User: A phenylalanine near the start of the target, an HMA domain-containing protein from Flavobacteriales, lies against several side chains of this nanobody. What surrounds it?

Target: METDFNNILIFGTNIKTENDKMIISKVLNSNPEIEQWNIDLEDIDSVLRIESRTLNASQIIKMITEQDFKCSELTE

Starting nanobody: EVQLQASGGGFVQPGGSLRLSCAASGSISSYYFWGWFRQAPGKEREFVSAIYRGSGGTSYYADSVKGRFTISRDNSKNTVYLQMNSLRAEDTATYYCAPIIFRDFRPPEAYWGQGTQVTVSS

Computed backbone of the complex, before any changes:
Amino acid sequence: METDFNNILIFGTNIKTENDKMIISKVLNSNPEIEQWNIDLEDIDSVLRIESRTLNASQIIKMITEQDFKCSELTE
Amino acid sequence: EVQLQASGGGFVQPGGSLRLSCAASGSISSYYFWGWFRQAPGKEREFVSAIYRGSGGTSYYADSVKGRFTISRDNSKNTVYLQMNSLRAEDTATYYCAPIIFRDFRPPEAYWGQGTQVTVSS
Repeated sequence: METDFNNILIFGTNIKTENDKMIISKVLNSNPEIEQWNIDLEDIDSVLRIESRTLNASQIIKMITEQDFKCSELTE
Repeated sequence: EVQLQASGGGFVQPGGSLRLSCAASGSISSYYFWGWFRQAPGKEREFVSAIYRGSGGTSYYADSVKGRFTISRDNSKNTVYLQMNSLRAEDTATYYCAPIIFRDFRPPEAYWGQGTQVTVSS
């Protein structure tokens, strides 16, 4: 399914393992304002991609850091 | 410095198809998305499609091309493609590829290059 690219947020994280991804997936899947997400465990930056029409970067960063992971927005 | 070269344009009748290619030379590791943009005479440059460069890559499309265009990539060739089907007169434009800077959806000016002309006319 194709989506509006304007709604994409990307972040660098320290999420490294499938178990780490499972922890984060419980948080992200529970939020109905997140339409889609993915964590690229193969990228050195462990890139988290969030698709949302309503959430902003600060809200996503809070969700991730509350689970004791690092998270910062990739803007360039 | 990265150079992106778009190619594959041409003249086609409505309903036809074209496949555009965009080959990158150099490193674009600081950019996470590659995009296609287009500009018709007298109009502003507009977003067409984007693809995430890494694993689990997701593709994105402007509403005006959704269902007709497909973006893809070949990482071994450092190349991005745009398959354009069911072409219409309003798709006539110069098409550009570029890495994408978030928040303003503008690549750095140096990446726009020459583009490739697509003309759809009966």

Reply: That is the target's Phe5, a helical residue met by the binder's Phe33, Phe47, Ala50, Tyr60 and Ile100. The site also includes the target's hydrophobic strand residues Ile8, Ile10 and Val47, and an acidic loop carrying Asp40, Asp43 and Asp45. Numbering runs sequentially along each chain, not by an antibody scheme. All structures and binding effects here are computed, not measured.

User: Taking that nanobody as the current lead, how does R103Y affect the favourability of binding?

Reply: It is predicted to go down. The binder's Arg103, in CDR3, rests against the target's Thr75, between Glu73 and Glu76. The tyrosine design has no reliable pose, but losing a positive charge beside acidic residues is a plausible cost.

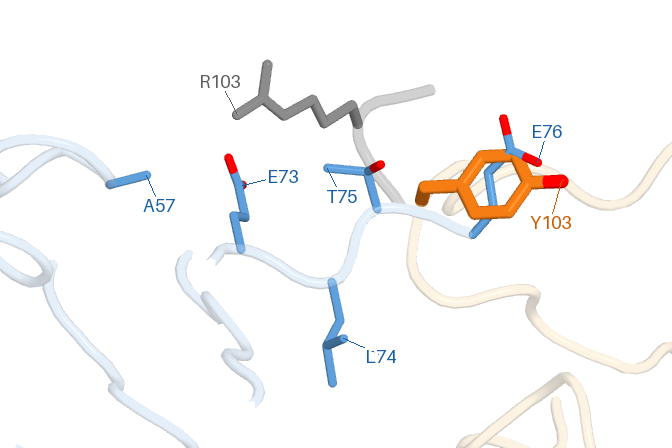
R103Y overlaid on the earlier pose near the target's Glu73, Thr75 and Glu76, with the old side chain gray, the new one orange and target residues blue. Each close-up shows one of several predicted models, with close polar atoms joined by dashes; the description keeps to bonds found in a majority of the models.

User: Is Y32S with F102Y a stronger binder, a weaker one, or no change?

Reply: Weaker, by prediction. In CDR1, Tyr32 covers the target's Ile10, Val47 and Leu74 and hydrogen-bonds to Asp45. In CDR3, Phe102 touches the target's Ile10 and Thr75. Serine gives up a ring and tyrosine adds a hydroxyl near a greasy patch. Either could matter, and the new pose is uncertain.

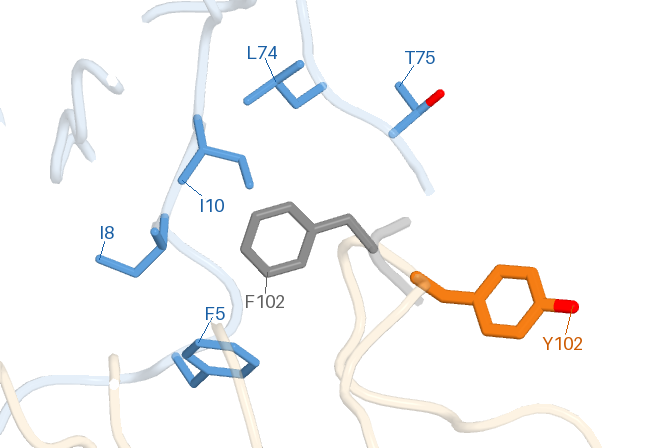
F102Y overlaid on the earlier pose near the target's Phe5, Ile10 and Thr75.

User: What is the verdict on Y31F with A50V?

Reply: Neutral; predicted binding is flat, so neither is kept. Tyr31 in CDR1 only grazes the target's Glu76, while Ala50 in CDR2 sits against the target's Phe5. Both changes are modest, which may explain the tolerance, though the design cannot be placed with confidence.

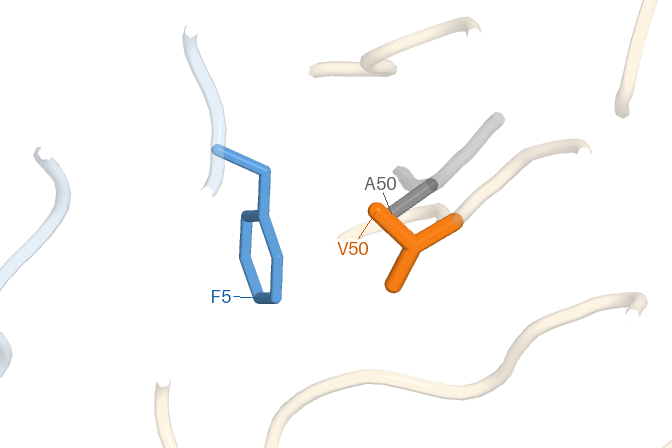
A50V beside the target's Phe5.

User: Are Y32G, G54R and F105Y worth making together?

Reply: Probably not; binding is predicted to fall. Glycine removes Tyr32's ring and hydroxyl, arginine adds bulk where CDR2's Gly54 skims the target's Asp40, and CDR3's Phe105, against the target's Asn6, gains a hydroxyl. Without a dependable pose or separate edits, the loss cannot be assigned.

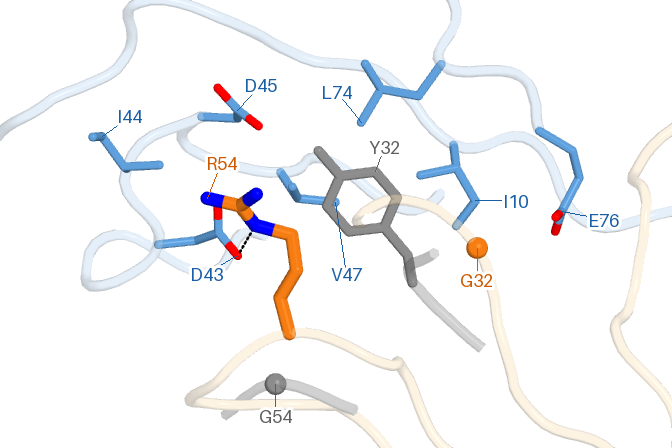
Y32G and G54R near the target's Ile10, Asp43, Asp45 and Val47.

User: What does R53M do to binding?

Reply: It lowers predicted binding. Arg53 in CDR2 forms a salt bridge with the target's Asp43. Methionine is long and flexible too, but uncharged. Its placement is unclear, yet this single edit suggests that the acidic loop wants the charge.

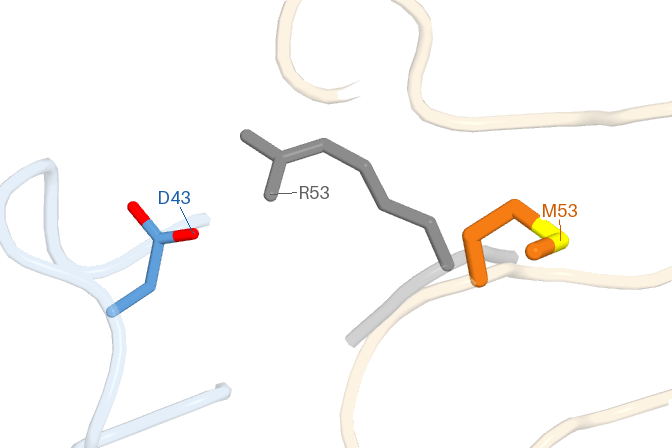
R53M beside the target's Asp43.

User: Where does A50F fall: stronger, weaker or unchanged?

Reply: Weaker, in the prediction. Ala50's methyl group already reaches the target's Phe5. No trustworthy pose emerges, but since the design containing valine holds level, the likely reading is that there is room for a small side chain and not a ring.

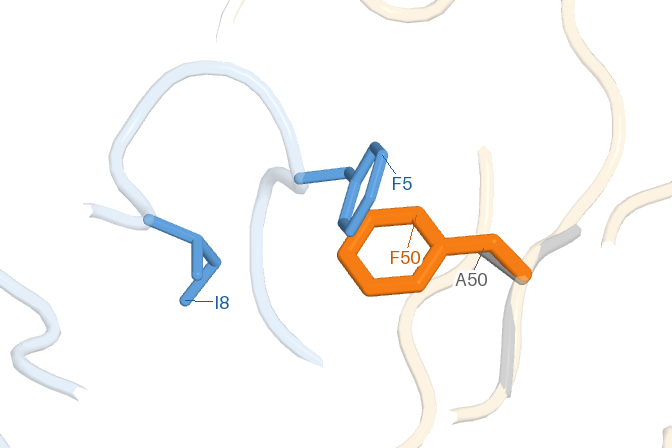
A50F overlaid on the earlier pose near the target's Phe5 and Ile8.

User: How would you judge Y32F, G56N and R103S together?

Reply: Unfavourable; modelled binding goes down. Phenylalanine keeps Tyr32's ring but lacks the hydroxyl that bonds to the target's Asp45. Gly56 in CDR2, which brushes the target's Arg49, gains a side chain, and Arg103 again loses its charge. The pose is unresolved, and any of these could contribute.

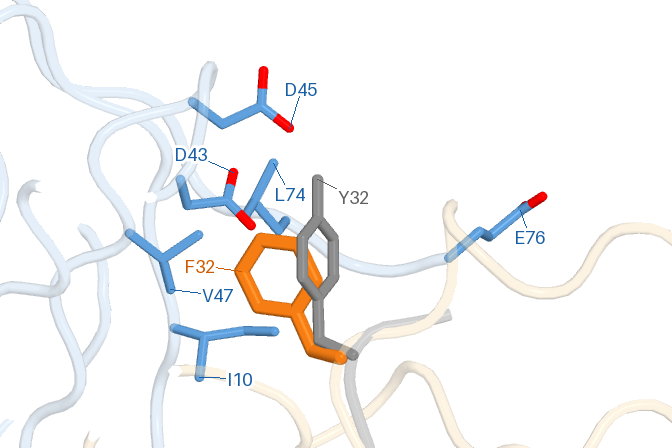
Y32F overlaid on the earlier pose near the target's Ile10, Asp45, Val47 and Leu74.

User: Is S30D with I100T and F102T worth it?

Reply: Not for binding; no change is expected, and the starting nanobody remains the current lead. In CDR1, Asp30 grazes the target's Glu76 as serine does. In CDR3, Thr100 keeps isoleucine's contact with the target's Phe5. Thr102 only skims the target's Phe5, Ile10 and Leu74, but the binder's Ile101 picks up the target's Thr75, perhaps compensating for the lost ring.

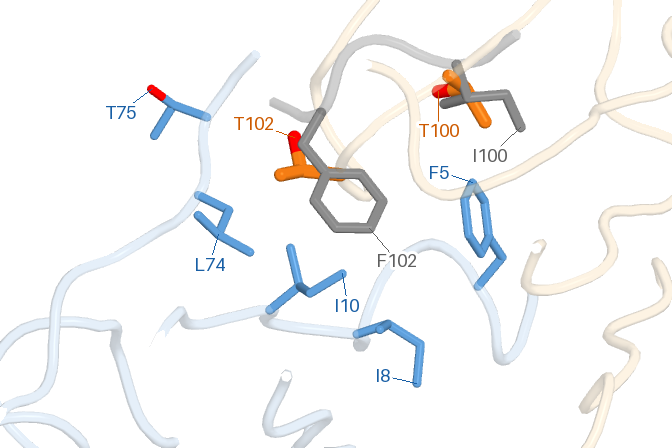
F102T and I100T near the target's Phe5, Ile10, Leu74 and Thr75.

User: Does G54Q make binding more or less favourable?

Reply: Less, according to the model. Gly54 makes only glancing contact with the target's Asp40, and glutamine gives no settled pose. Glycine may allow a backbone turn that positions the neighbouring Arg53, or there may be no room for a long side chain.

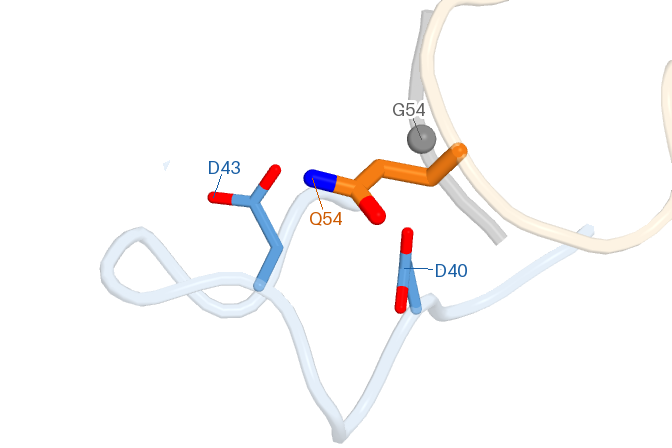
G54Q near the target's Asp40 and Asp43.

User: Stronger, weaker or the same for F33L?

Reply: A weaker binder is predicted. Phe33 in CDR1 spans the target's Phe5, Ile8 and Ile10. Leucine's contacts are uncertain, but it is also hydrophobic, so the ring's size and flat shape probably matter.

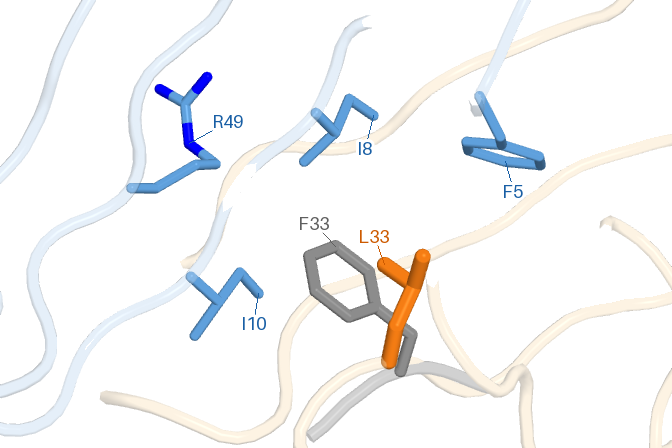
F33L near the target's Phe5, Ile8 and Ile10.

User: What is your verdict on F33T, S55I and T58K?

Reply: Unfavourable; computed binding drops. Phe33 again loses its ring. In CDR2, Ser55 hydrogen-bonds to the target's Asp40 and Thr58 to the target's Arg49. Isoleucine has no hydroxyl, and lysine could repel that arginine. These are suspects only, as the design has no well-defined pose.

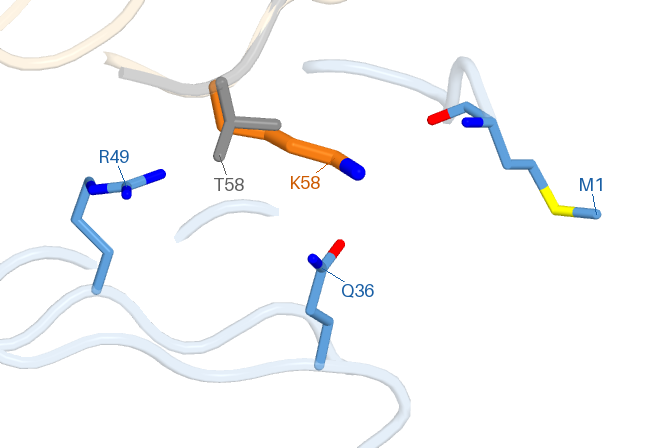
T58K overlaid on the earlier pose near the target's Met1, Gln36 and Arg49.

User: I am thinking about D104N. Worth it?

Reply: Probably, yes. A gain is predicted, and this design becomes the current lead. Neither aspartate nor asparagine at this CDR3 position holds a steady target contact, and the binder's Ser55 loses a hydrogen bond to the target's Asp40, so contacts do not explain it. Removing a negative charge may ease the approach to an acidic target.

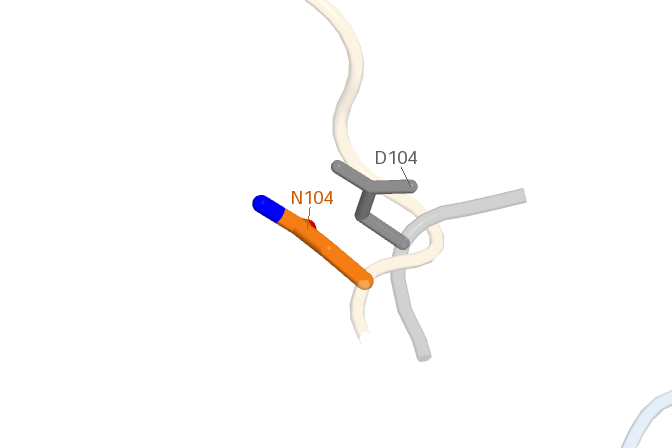
D104N, with no target residue close enough to draw.

User: On that lead, how do Y32H, G54Y and F102Y affect binding?

Reply: It is predicted to drop sharply. Here Tyr32 contacts the target's Ile10, Val47, Leu74 and Glu76 and bonds to Asp45, while Phe102 lies on the target's Phe5, Ile8 and Ile10. Both become more polar, and Gly54, by the target's Asp40, acquires a bulky ring. No firm pose shows which matters most.

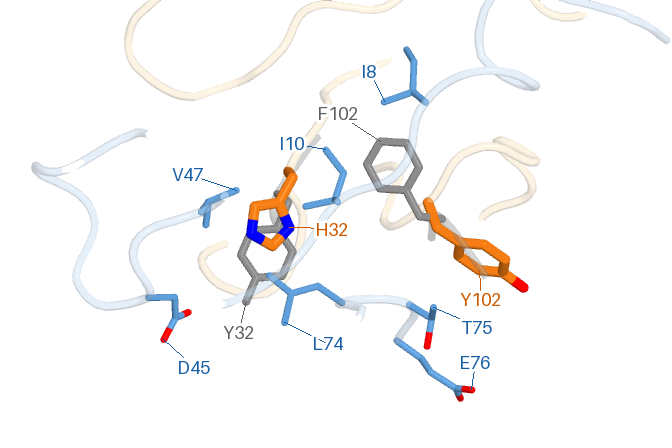
Y32H and F102Y near the target's Ile8, Ile10, Asp45 and Val47.

User: How would you class W34M with F105Y and E109Y?

Reply: As a stronger predicted binder, and all three join the current lead. Phe105 rests on the target's Phe5 by this stage; tyrosine keeps that contact and adds a hydrogen bond to Phe5's backbone. The binder's Arg103 also gains a salt bridge with the target's Glu73. Positions 34 in CDR1 and 109 in CDR3 make no lasting contact before or after, though E109Y removes another negative charge. The credit cannot be divided, and F105Y also appears in an earlier, weaker design.

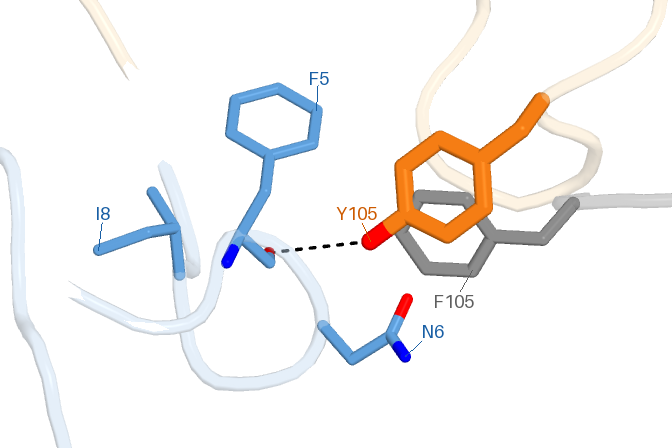
F105Y near the target's Phe5, Asn6 and Ile8.

User: And the verdict on R53N with S59R?

Reply: Strongly unfavourable; predicted binding falls a long way. Arg53 now forms salt bridges with the target's Asp43 and Asp45, whereas asparagine holds no steady contact. Position 59 in CDR2 does not engage the target as serine or arginine. Together with R53M, this suggests the charge must be where it can reach the aspartates.

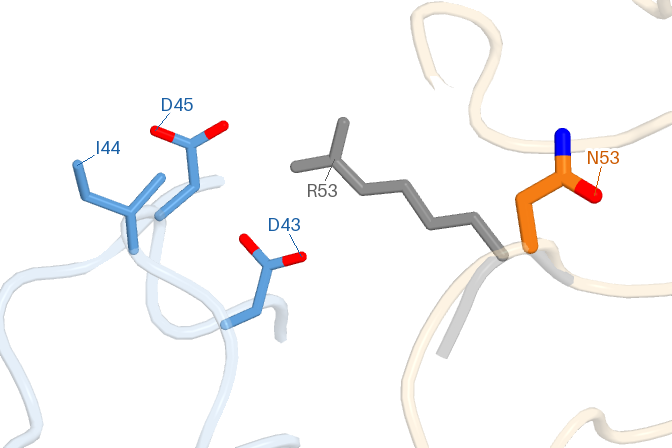
R53N near the target's Asp43, Ile44 and Asp45.

User: Is G56S with P108V worth making?

Reply: Probably, yes. Binding is predicted to improve, and both are carried forward. Neither position, in CDR2 and CDR3 respectively, has a stable target contact before or after. Elsewhere, the binder's Asn104 gains a backbone hydrogen bond with the target's Glu73, and its Tyr105 pairs backbone to backbone with the target's Ile10 and meets Phe11. The binder's Phe33, Tyr52 and Phe102 lose contact with the target's Ile10, Val47 and Phe5 respectively. Replacing proline may let CDR3 settle along the target's strand, but neither edit is tested alone.

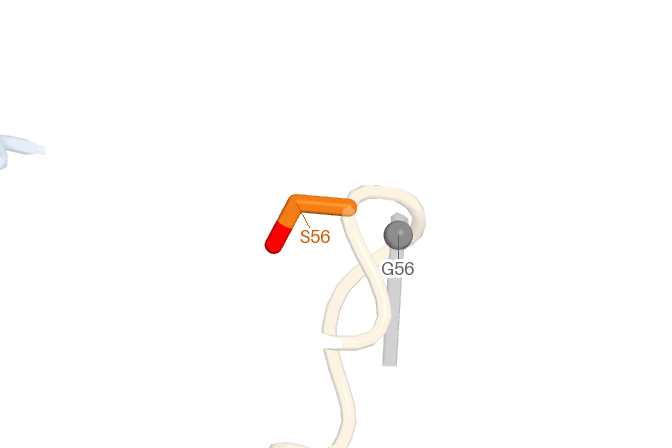
G56S, with no target residue close enough to draw.

User: Which design is best overall?

Reply: That one, carrying W34M, G56S, D104N, F105Y, P108V and E109Y. It is predicted to bind far better than the start, with a confidently modelled interface.

Its sequence: EVQLQASGGGFVQPGGSLRLSCAASGSISSYYFMGWFRQAPGKEREFVSAIYRGSSGTSYYADSVKGRFTISRDNSKNTVYLQMNSLRAEDTATYYCAPIIFRNYRPVYAYWGQGTQVTVSS

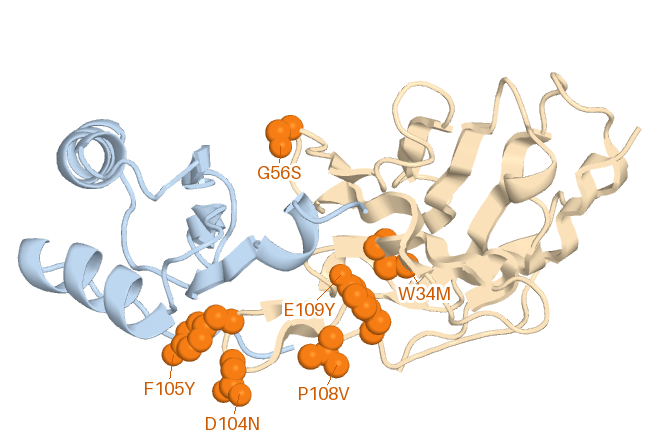
The whole final complex, with the target pale blue, the binder pale orange and side chains that differ from the start as orange spheres.

User: So what does this target want from a binder?

Reply: The predictions favour a hydrophobic cradle for the target's Phe5, formed by the binder's Phe33, Phe47, Ala50, Tyr60, Ile100, Pro107 and Tyr109. Position 33 appears to need its ring and position 50 a small side chain, while 100 and 102 tolerate threonine in the one combination tried.

At the target's acidic loop, they favour the binder's Arg53 for Asp43 and Asp45, with glycine at 54 and Tyr52 bonding to Asp40. Tyr32 offers a ring for the target's Ile10, Val47 and Leu74 and a hydroxyl for Asp45. Every design replacing it fares worse, though always alongside other edits.

In CDR3, they favour arginine at 103, neutral asparagine at 104, and Tyr105 lying along the target's Ile10 and against Phe11, Ala57 and Ile61. They argue against removing the arginines at 53 or 103, adding bulk at 50 or 54, and shrinking the rings at 32 or 33.